Engineer: The target is the HigA family addiction module antidote protein from Rickettsia: MEPMGISQSKLARDIDVPVTRINNIIKHHRSISPDTALRLGKYFNINPRWWMNMQNQYDLELAEDEGWKITEDRIRTFSMAS

The starting nanobody, numbered sequentially along its chain, is: EVQLVESGGGLVQAGGSLRLSCAASGFTFSAYFMDWYRQAPGKQRVVVASITPFGSTLYSNSVKGRFTISRDNAKNTVYLQMNSLKPEDTAVYYCAARYTIRGIILGQYWGQGTQVTVSS

Co-folded model of the target and the binder:
């Protein structure tokens, strides 16, 4: 995937965070924090709640695509015995 | 070169319908989040609908139940079906594409916009 013209260093500088924060999210599987979402929302002119909601939907879709069908049958559903 | 070209805008009476299209080129469309924004005169541009690469959608409360975003990855096109239009839907509508990795936005493209005018 080729990103549109924004380097991690430029993004980090422009949203006033250490470049390691951006690198850790992208490379080391760290979730986007609310603080980062607020900064990205300001920078890209997007509602941060909107972005977090969309990212959550995408993250679930990705997890489902990456093998959930195999795992699902091994998980029980909570019930209240009566 | 990346291009997003909106079409389908126009003048419509309240209660009517329009279908906006946004044709994309110059990037791997299927990997991008796609959005529709709108901007009324003198107002800030606000998002009204978004769709993930997998097809899940989110709508603003002002358009939920009336607007439907969809995508056709074979045609590199995103659509906005707008039903039950109201005068307050009058705005320039913009298509946007965003590339993200784990919530970090690494690229964003905008179309030039298409005017939608809803008369009472």
């Amino acid at each position: 995937m080729e990103p549109m013209g924004i380097s991690q260093s430029k993004l980090a500088r422009d949203i006033d965070v250490p470049v390691t924060r951006i690198n850790n999210i992208i490379k080391h599987h760290r979730s986007i924090s609310p603080d980062t979402a607020l900064r990205l929302g300001k920078y890209f002119n997007i509602n941060p709640r909107w972005w977090m909601n969309m990212q959550n939907q995408y993250d679930l879709e990705l997890a489902e695509d990456e093998g959930w069908k195999i795992t699902e049958d091994r998980i029980r559903t909570f019930s209240m015995a009566s | 070169e990346v291009q997003l070209v909106e079409s389908g805008g126009g003048l419509v009476q309240a209660g009517g319908s329009l279908r906006l299209s946004c044709a994309a080129s110059g990037f791997t469309f299927s990997a991008y989040f796609m959005d529709w924004y709108r901007q009324a005169p003198g107002k800030q541009r606000v998002v009204v609908a978004s769709i993930t690469p997998f097809g899940s959608t989110l709508y603003s409360n002002s358009v939920k139940g009336r607007f439907t975003i969809s995508r056709d990855n074979a045609k590199n096109t995103v659509y906005l079906q707008m039903n039950s239009l109201k005068p307050e839907d009058t705005a320039v509508y913009y298509c946007a594409a965003r590339y993200t990795i784990r919530g970090i936005i690494l690229g964003q493209y905008w179309g030039q916009g298409t005017q939608v005018t809803v008369s009472s």

Analyst: None of these binders has been made or assayed, so all structures and binding effects are predictions.

Engineer: What does T100S do in CDR3?

Analyst: It ranks worse than the starting sequence. Binder T100 rests against target W51, and with serine the complex cannot be modelled reliably. Serine keeps the hydroxyl and drops a methyl group, but the contacts do not show why that matters here.

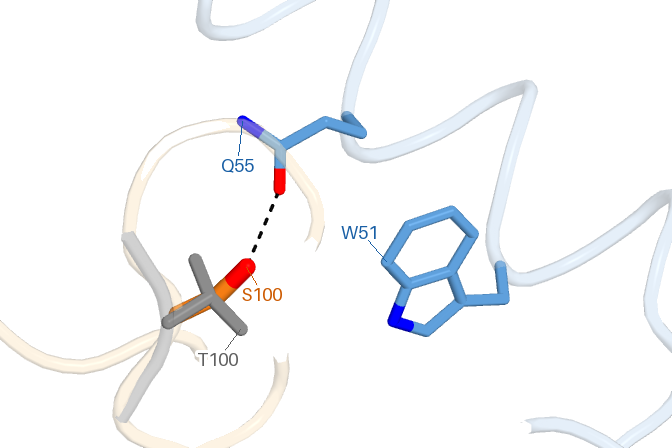
Binder change T100S beside target W51 and Q55, with the old side chain gray, the new one orange and target residues blue. Dashes in these pictures mark polar contacts in a single prediction; some don't hold up in repeat predictions, and the text doesn't count them.

Engineer: What about L58W in CDR2?

Analyst: That is expected to hurt. The leucine lies against target W50 and M54, whereas the variant has no dependable placement. Tryptophan may be too bulky for this patch.

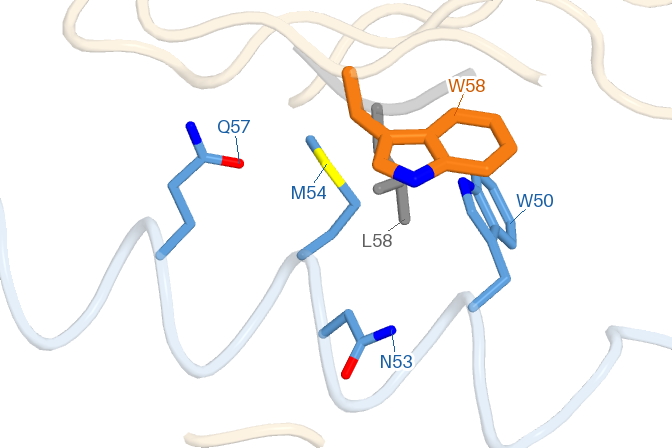
Binder change L58W with target W50, N53, M54 and Q57.

Engineer: And L106V in CDR3?

Analyst: It comes out behind in the prediction. Binder L106 only grazes target M4, I6, L11 and I26, and the binding mode becomes uncertain with valine. Perhaps the shorter, beta-branched side chain suits the loop less well.

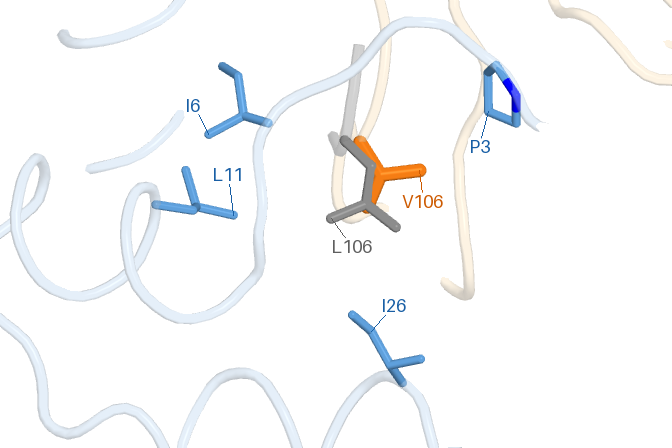
Binder change L106V with target P3, I6, L11 and I26.

Engineer: How does F54L in CDR2 fare?

Analyst: Predicted affinity is higher, so this variant becomes the parent sequence. Leucine keeps the phenylalanine's contacts with Y58, E61 and L62 on a target helix, giving up D65. In CDR1, binder F27 now meets target P3, and binder T28 hydrogen-bonds to target E2. The smaller hydrophobic residue may let the nanobody settle differently.

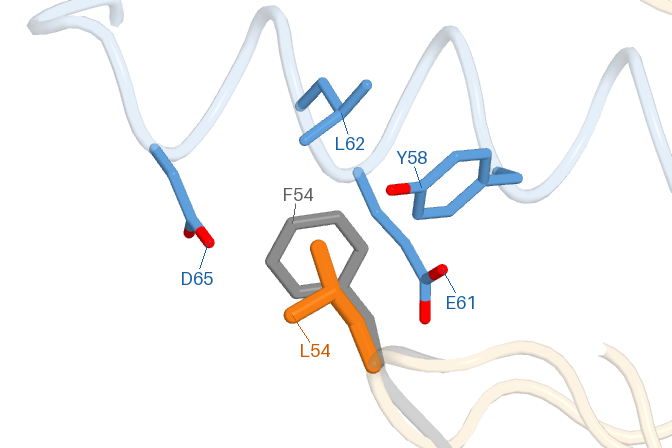
Binder change F54L with target Y58, E61, L62 and D65.

Engineer: What happens with T100N/I101M/L106T, all in CDR3?

Analyst: It ranks far worse. In the parent sequence, T100 touches target W51, I101 touches target I26, and L106 forms a backbone hydrogen bond with target I6. The variant yields no trustworthy complex. Added polarity may suit this hydrophobic surface poorly, but no single change can be blamed.

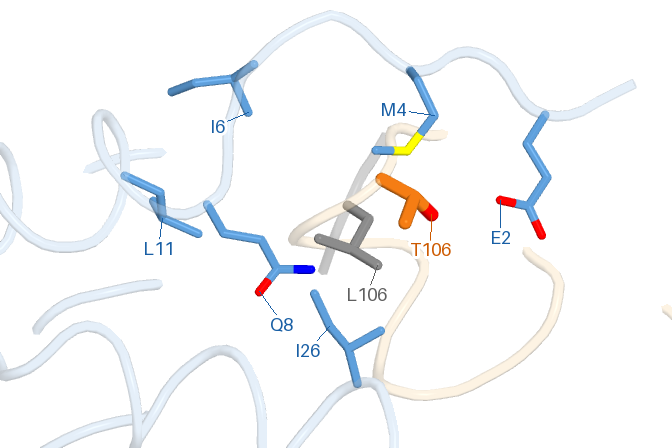
Binder change L106T with target E2, M4, I6, Q8, L11 and I26.

Engineer: What does T100S do with F54L in place?

Analyst: This time it is computed to be favorable, and it joins the parent sequence. Serine stays against target W51 and adds a hydrogen bond to target Q55, although binder V2 and F27 lose touch with target P3. The new bond may supply the benefit, but the earlier result suggests that this depends on the surrounding sequence.

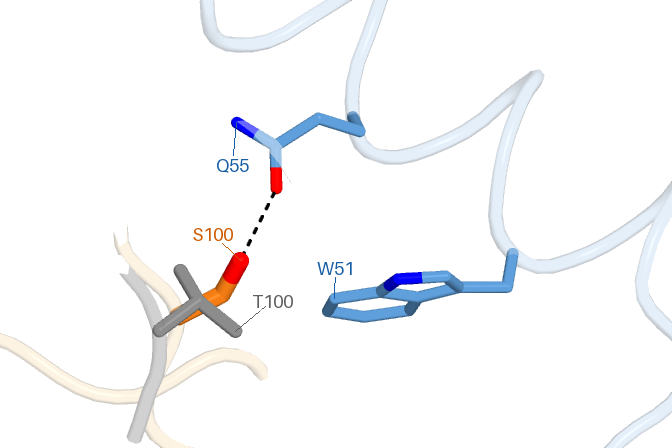
Binder change T100S with target W51 and Q55.

Engineer: How about Q108F in CDR3?

Analyst: Predicted affinity is lower. Glutamine contacts target F44 and hydrogen-bonds to its backbone. Phenylalanine instead lies against target M4, F44 and I46, with a backbone bond to M4. Binder L106 gains target I26, but binder F33 and S100 lose target W51, and binder R98 loses target I46. Those losses may outweigh the new packing.

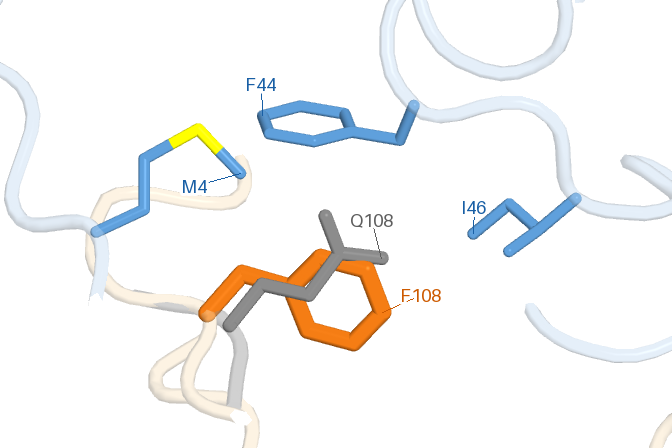
Binder change Q108F with target M4, F44 and I46.

Engineer: And T52N in CDR2?

Analyst: It comes out far behind in the prediction. Like threonine, asparagine touches target Y58 and hydrogen-bonds to target E61, so local contacts do not explain the drop. The cost may lie elsewhere, as binder F33 loses target W51 and Q55, and binder R98 loses target I46.

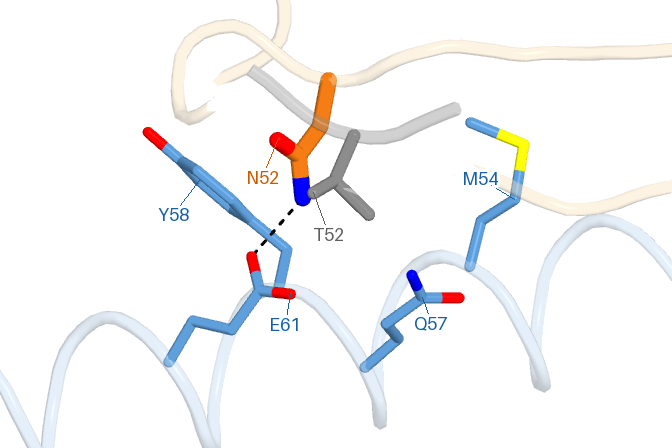
Binder change T52N with target M54, Q57, Y58 and E61.

Engineer: What comes of L54R/G103S/I104D, spanning CDR2 and CDR3?

Analyst: It is computed to be strongly unfavorable, with no reliable binding mode. In the parent sequence, L54 sits on the target helix, the G103 backbone bonds to target W51 and Q55, and I104 nestles among target I22, I25, I26 and I32. Burying aspartate among isoleucines is probably costly, though arginine's charge or the loss of glycine's flexibility could also contribute.

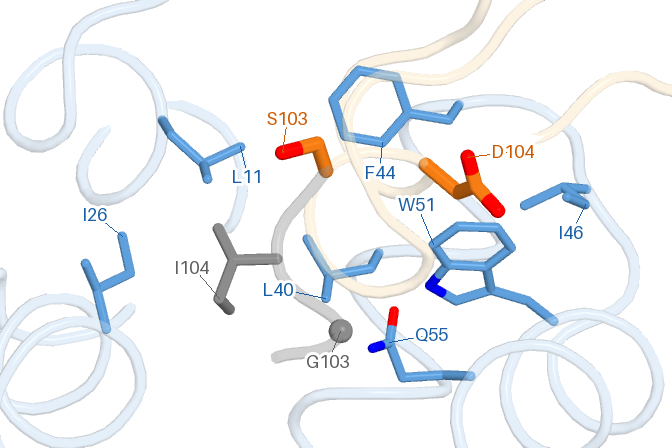
Binder changes I104D and G103S, laid onto the earlier design's pose, with target L11, I26, L40, F44, I46, W51 and Q55.

Engineer: What does T57R do in CDR2?

Analyst: It ranks far worse. Both side chains only brush target Q57, which explains little. Binder T52 gains target M54 and binder Y109 gains target P3, but binder F33 loses target Q55, and binder Q108 loses its packing and hydrogen bond with target F44. The effect may be indirect.

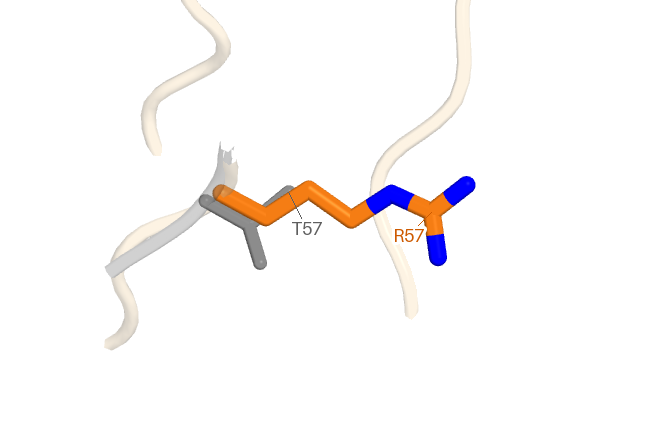
Binder change T57R, with no target residue close enough to be drawn.

Engineer: How does R102G in CDR3 fare?

Analyst: Predicted affinity is much lower. Arginine lies along target I25 and H29 and hydrogen-bonds to the histidine. With glycine, the nanobody has no clear placement, possibly because this sequence cannot make up for the missing side chain and a looser loop.

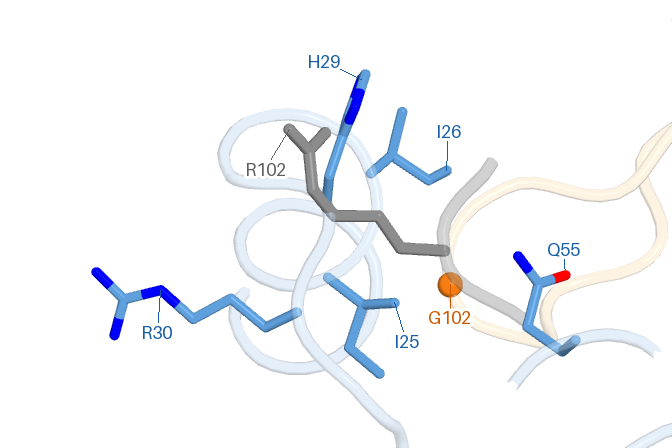
Binder change R102G with target I25, I26, H29, R30 and Q55.

Engineer: And Y99K in the same loop?

Analyst: It is expected to hurt badly. The tyrosine scarcely reaches target M1 and E2, yet lysine leaves the complex poorly defined. Such slight contacts do not account for that, so the ring may help shape CDR3.

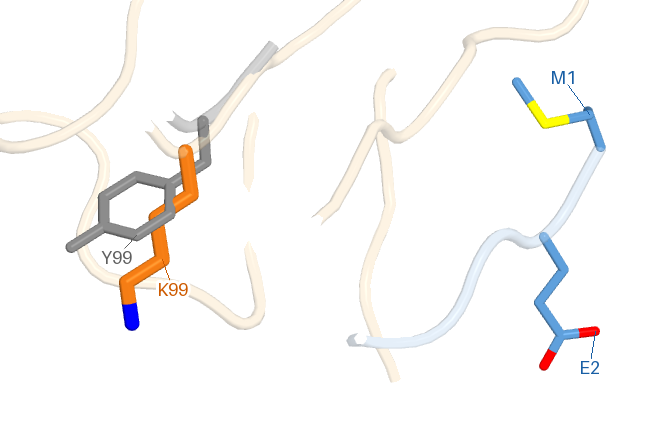
Binder change Y99K with target M1 and E2.

Engineer: What about T52L/R102T/I104F, across CDR2 and CDR3?

Analyst: That variant ranks far worse, and the nanobody shifts on the target. Binder position 52 loses its hydrogen bond to target E61, and position 102 loses its bond to target H29. Binder F104 sits against target I46 and W51, away from the isoleucine cluster. Some new contacts form, but binder S50 no longer bonds to target W50. The ring may not fit the cluster, although its effect is not isolated.

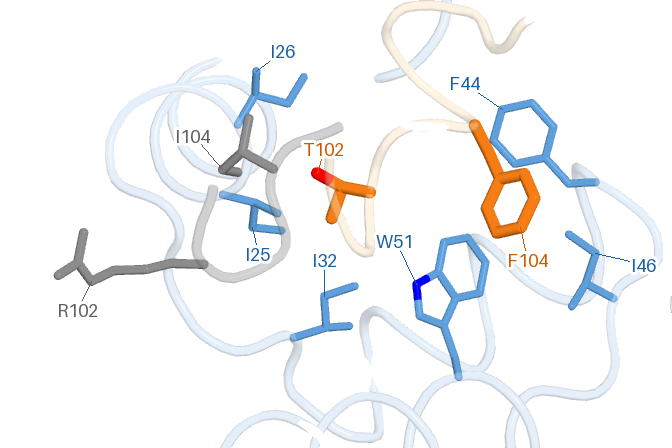
Binder changes I104F and R102T, with the old binder laid onto the new pose, beside target I25, I26, I32, F44, I46 and W51.

Engineer: What does Y99W do in CDR3?

Analyst: It falls far behind in the prediction. Tryptophan makes fuller contact with target E2 and P3, but binder F33 and S100 lose target W51, and binder R98 loses target I46. As with lysine, replacing the tyrosine may disturb the loop's shape.

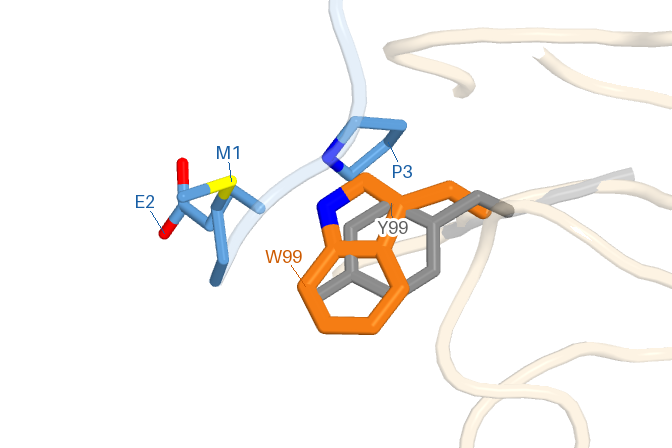
Binder change Y99W with target M1, E2 and P3.

Engineer: And T28P/L54Q/T57V, in CDR1 and CDR2?

Analyst: Predicted affinity is far lower, and no dependable complex emerges. Binder T28 bonds to target E2 through both backbone and side chain, and proline has neither an amide hydrogen nor a hydroxyl. Glutamine puts a polar group where leucine meets target Y58, E61 and L62, while binder T57 has little contact to lose. Their separate contributions are unknown.

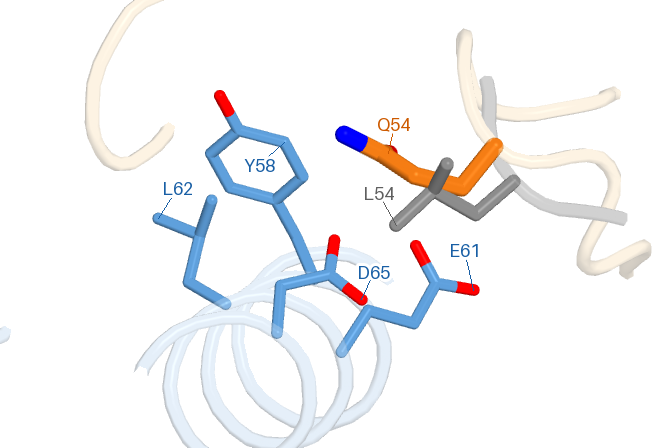
Binder change L54Q with target Y58, E61, L62 and D65.

Engineer: How does R98I/R102G/Q108F in CDR3 fare?

Analyst: It ranks better and becomes the parent sequence. Binder I98 keeps the arginine's contact with target W51 but not I46, which binder F108 now covers along with target F44. Binder G102 trades contacts with target I25 and H29 for a backbone hydrogen bond to target I32. Binder V2 and F27 regain target P3, and binder L106 meets target I26. R102G and Q108F each rank lower alone, so the changes appear to cooperate. Isoleucine might make room for the phenylalanine, but no variant isolates R98I.

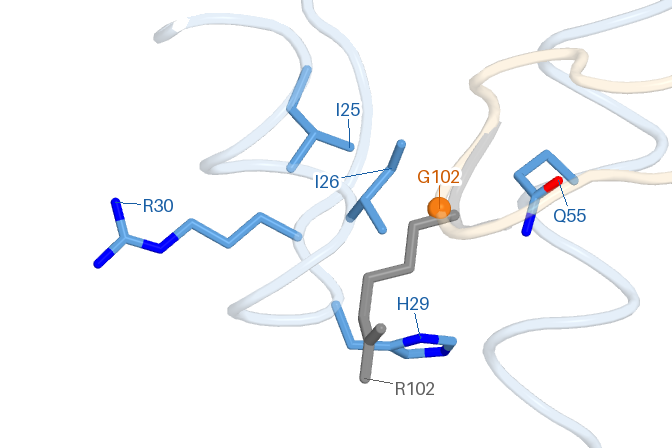
Binder change R102G with target I25, I26, H29, R30 and Q55.

Engineer: Which design is best overall?

Analyst: The one carrying F54L/R98I/T100S/R102G/Q108F. It ranks far better than the start, and its interface is predicted with confidence: EVQLVESGGGLVQAGGSLRLSCAASGFTFSAYFMDWYRQAPGKQRVVVASITPLGSTLYSNSVKGRFTISRDNAKNTVYLQMNSLKPEDTAVYYCAAIYSIGGIILGFYWGQGTQVTVSS

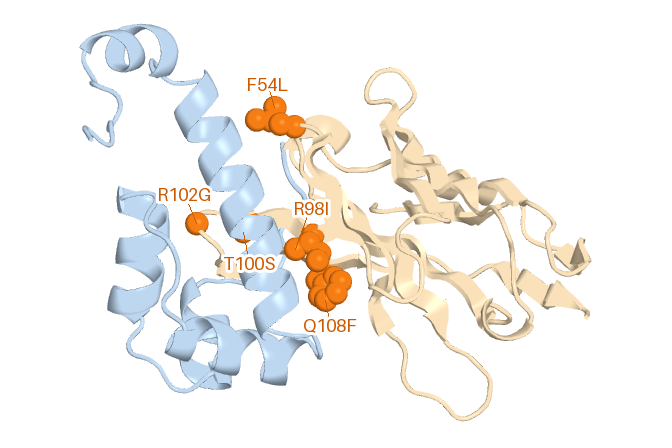
The whole final complex, with the target pale blue, the binder pale orange and side chains that differ from the start as orange spheres.

Engineer: What does this target want from a binder?

Analyst: The predictions favor hydrophobic coverage of target W50, W51 and M54, shared among binder F33, V47, L58, I98 and I105. They also favor leucine at binder position 54, aliphatic I104 in the target's isoleucine cluster, and aromatic F108 over target F44 and I46.

Small polar binder residues supply hydrogen bonds: T28 to target E2, S50 to target W50, T52 and S56 to target E61, and S100 to target Q55. Binder G102 and G103 bond through their backbones. Context matters, since S100 is favored only after F54L, and G102 and F108 only in combination with each other and I98.

The predictions argue against tryptophan at binder position 58, arginine at 57, and the tried replacements for binder T52, Y99 and L106. Charges on the hydrophobic patches are probably best avoided, as are new contacts that come at the expense of packing around target W51.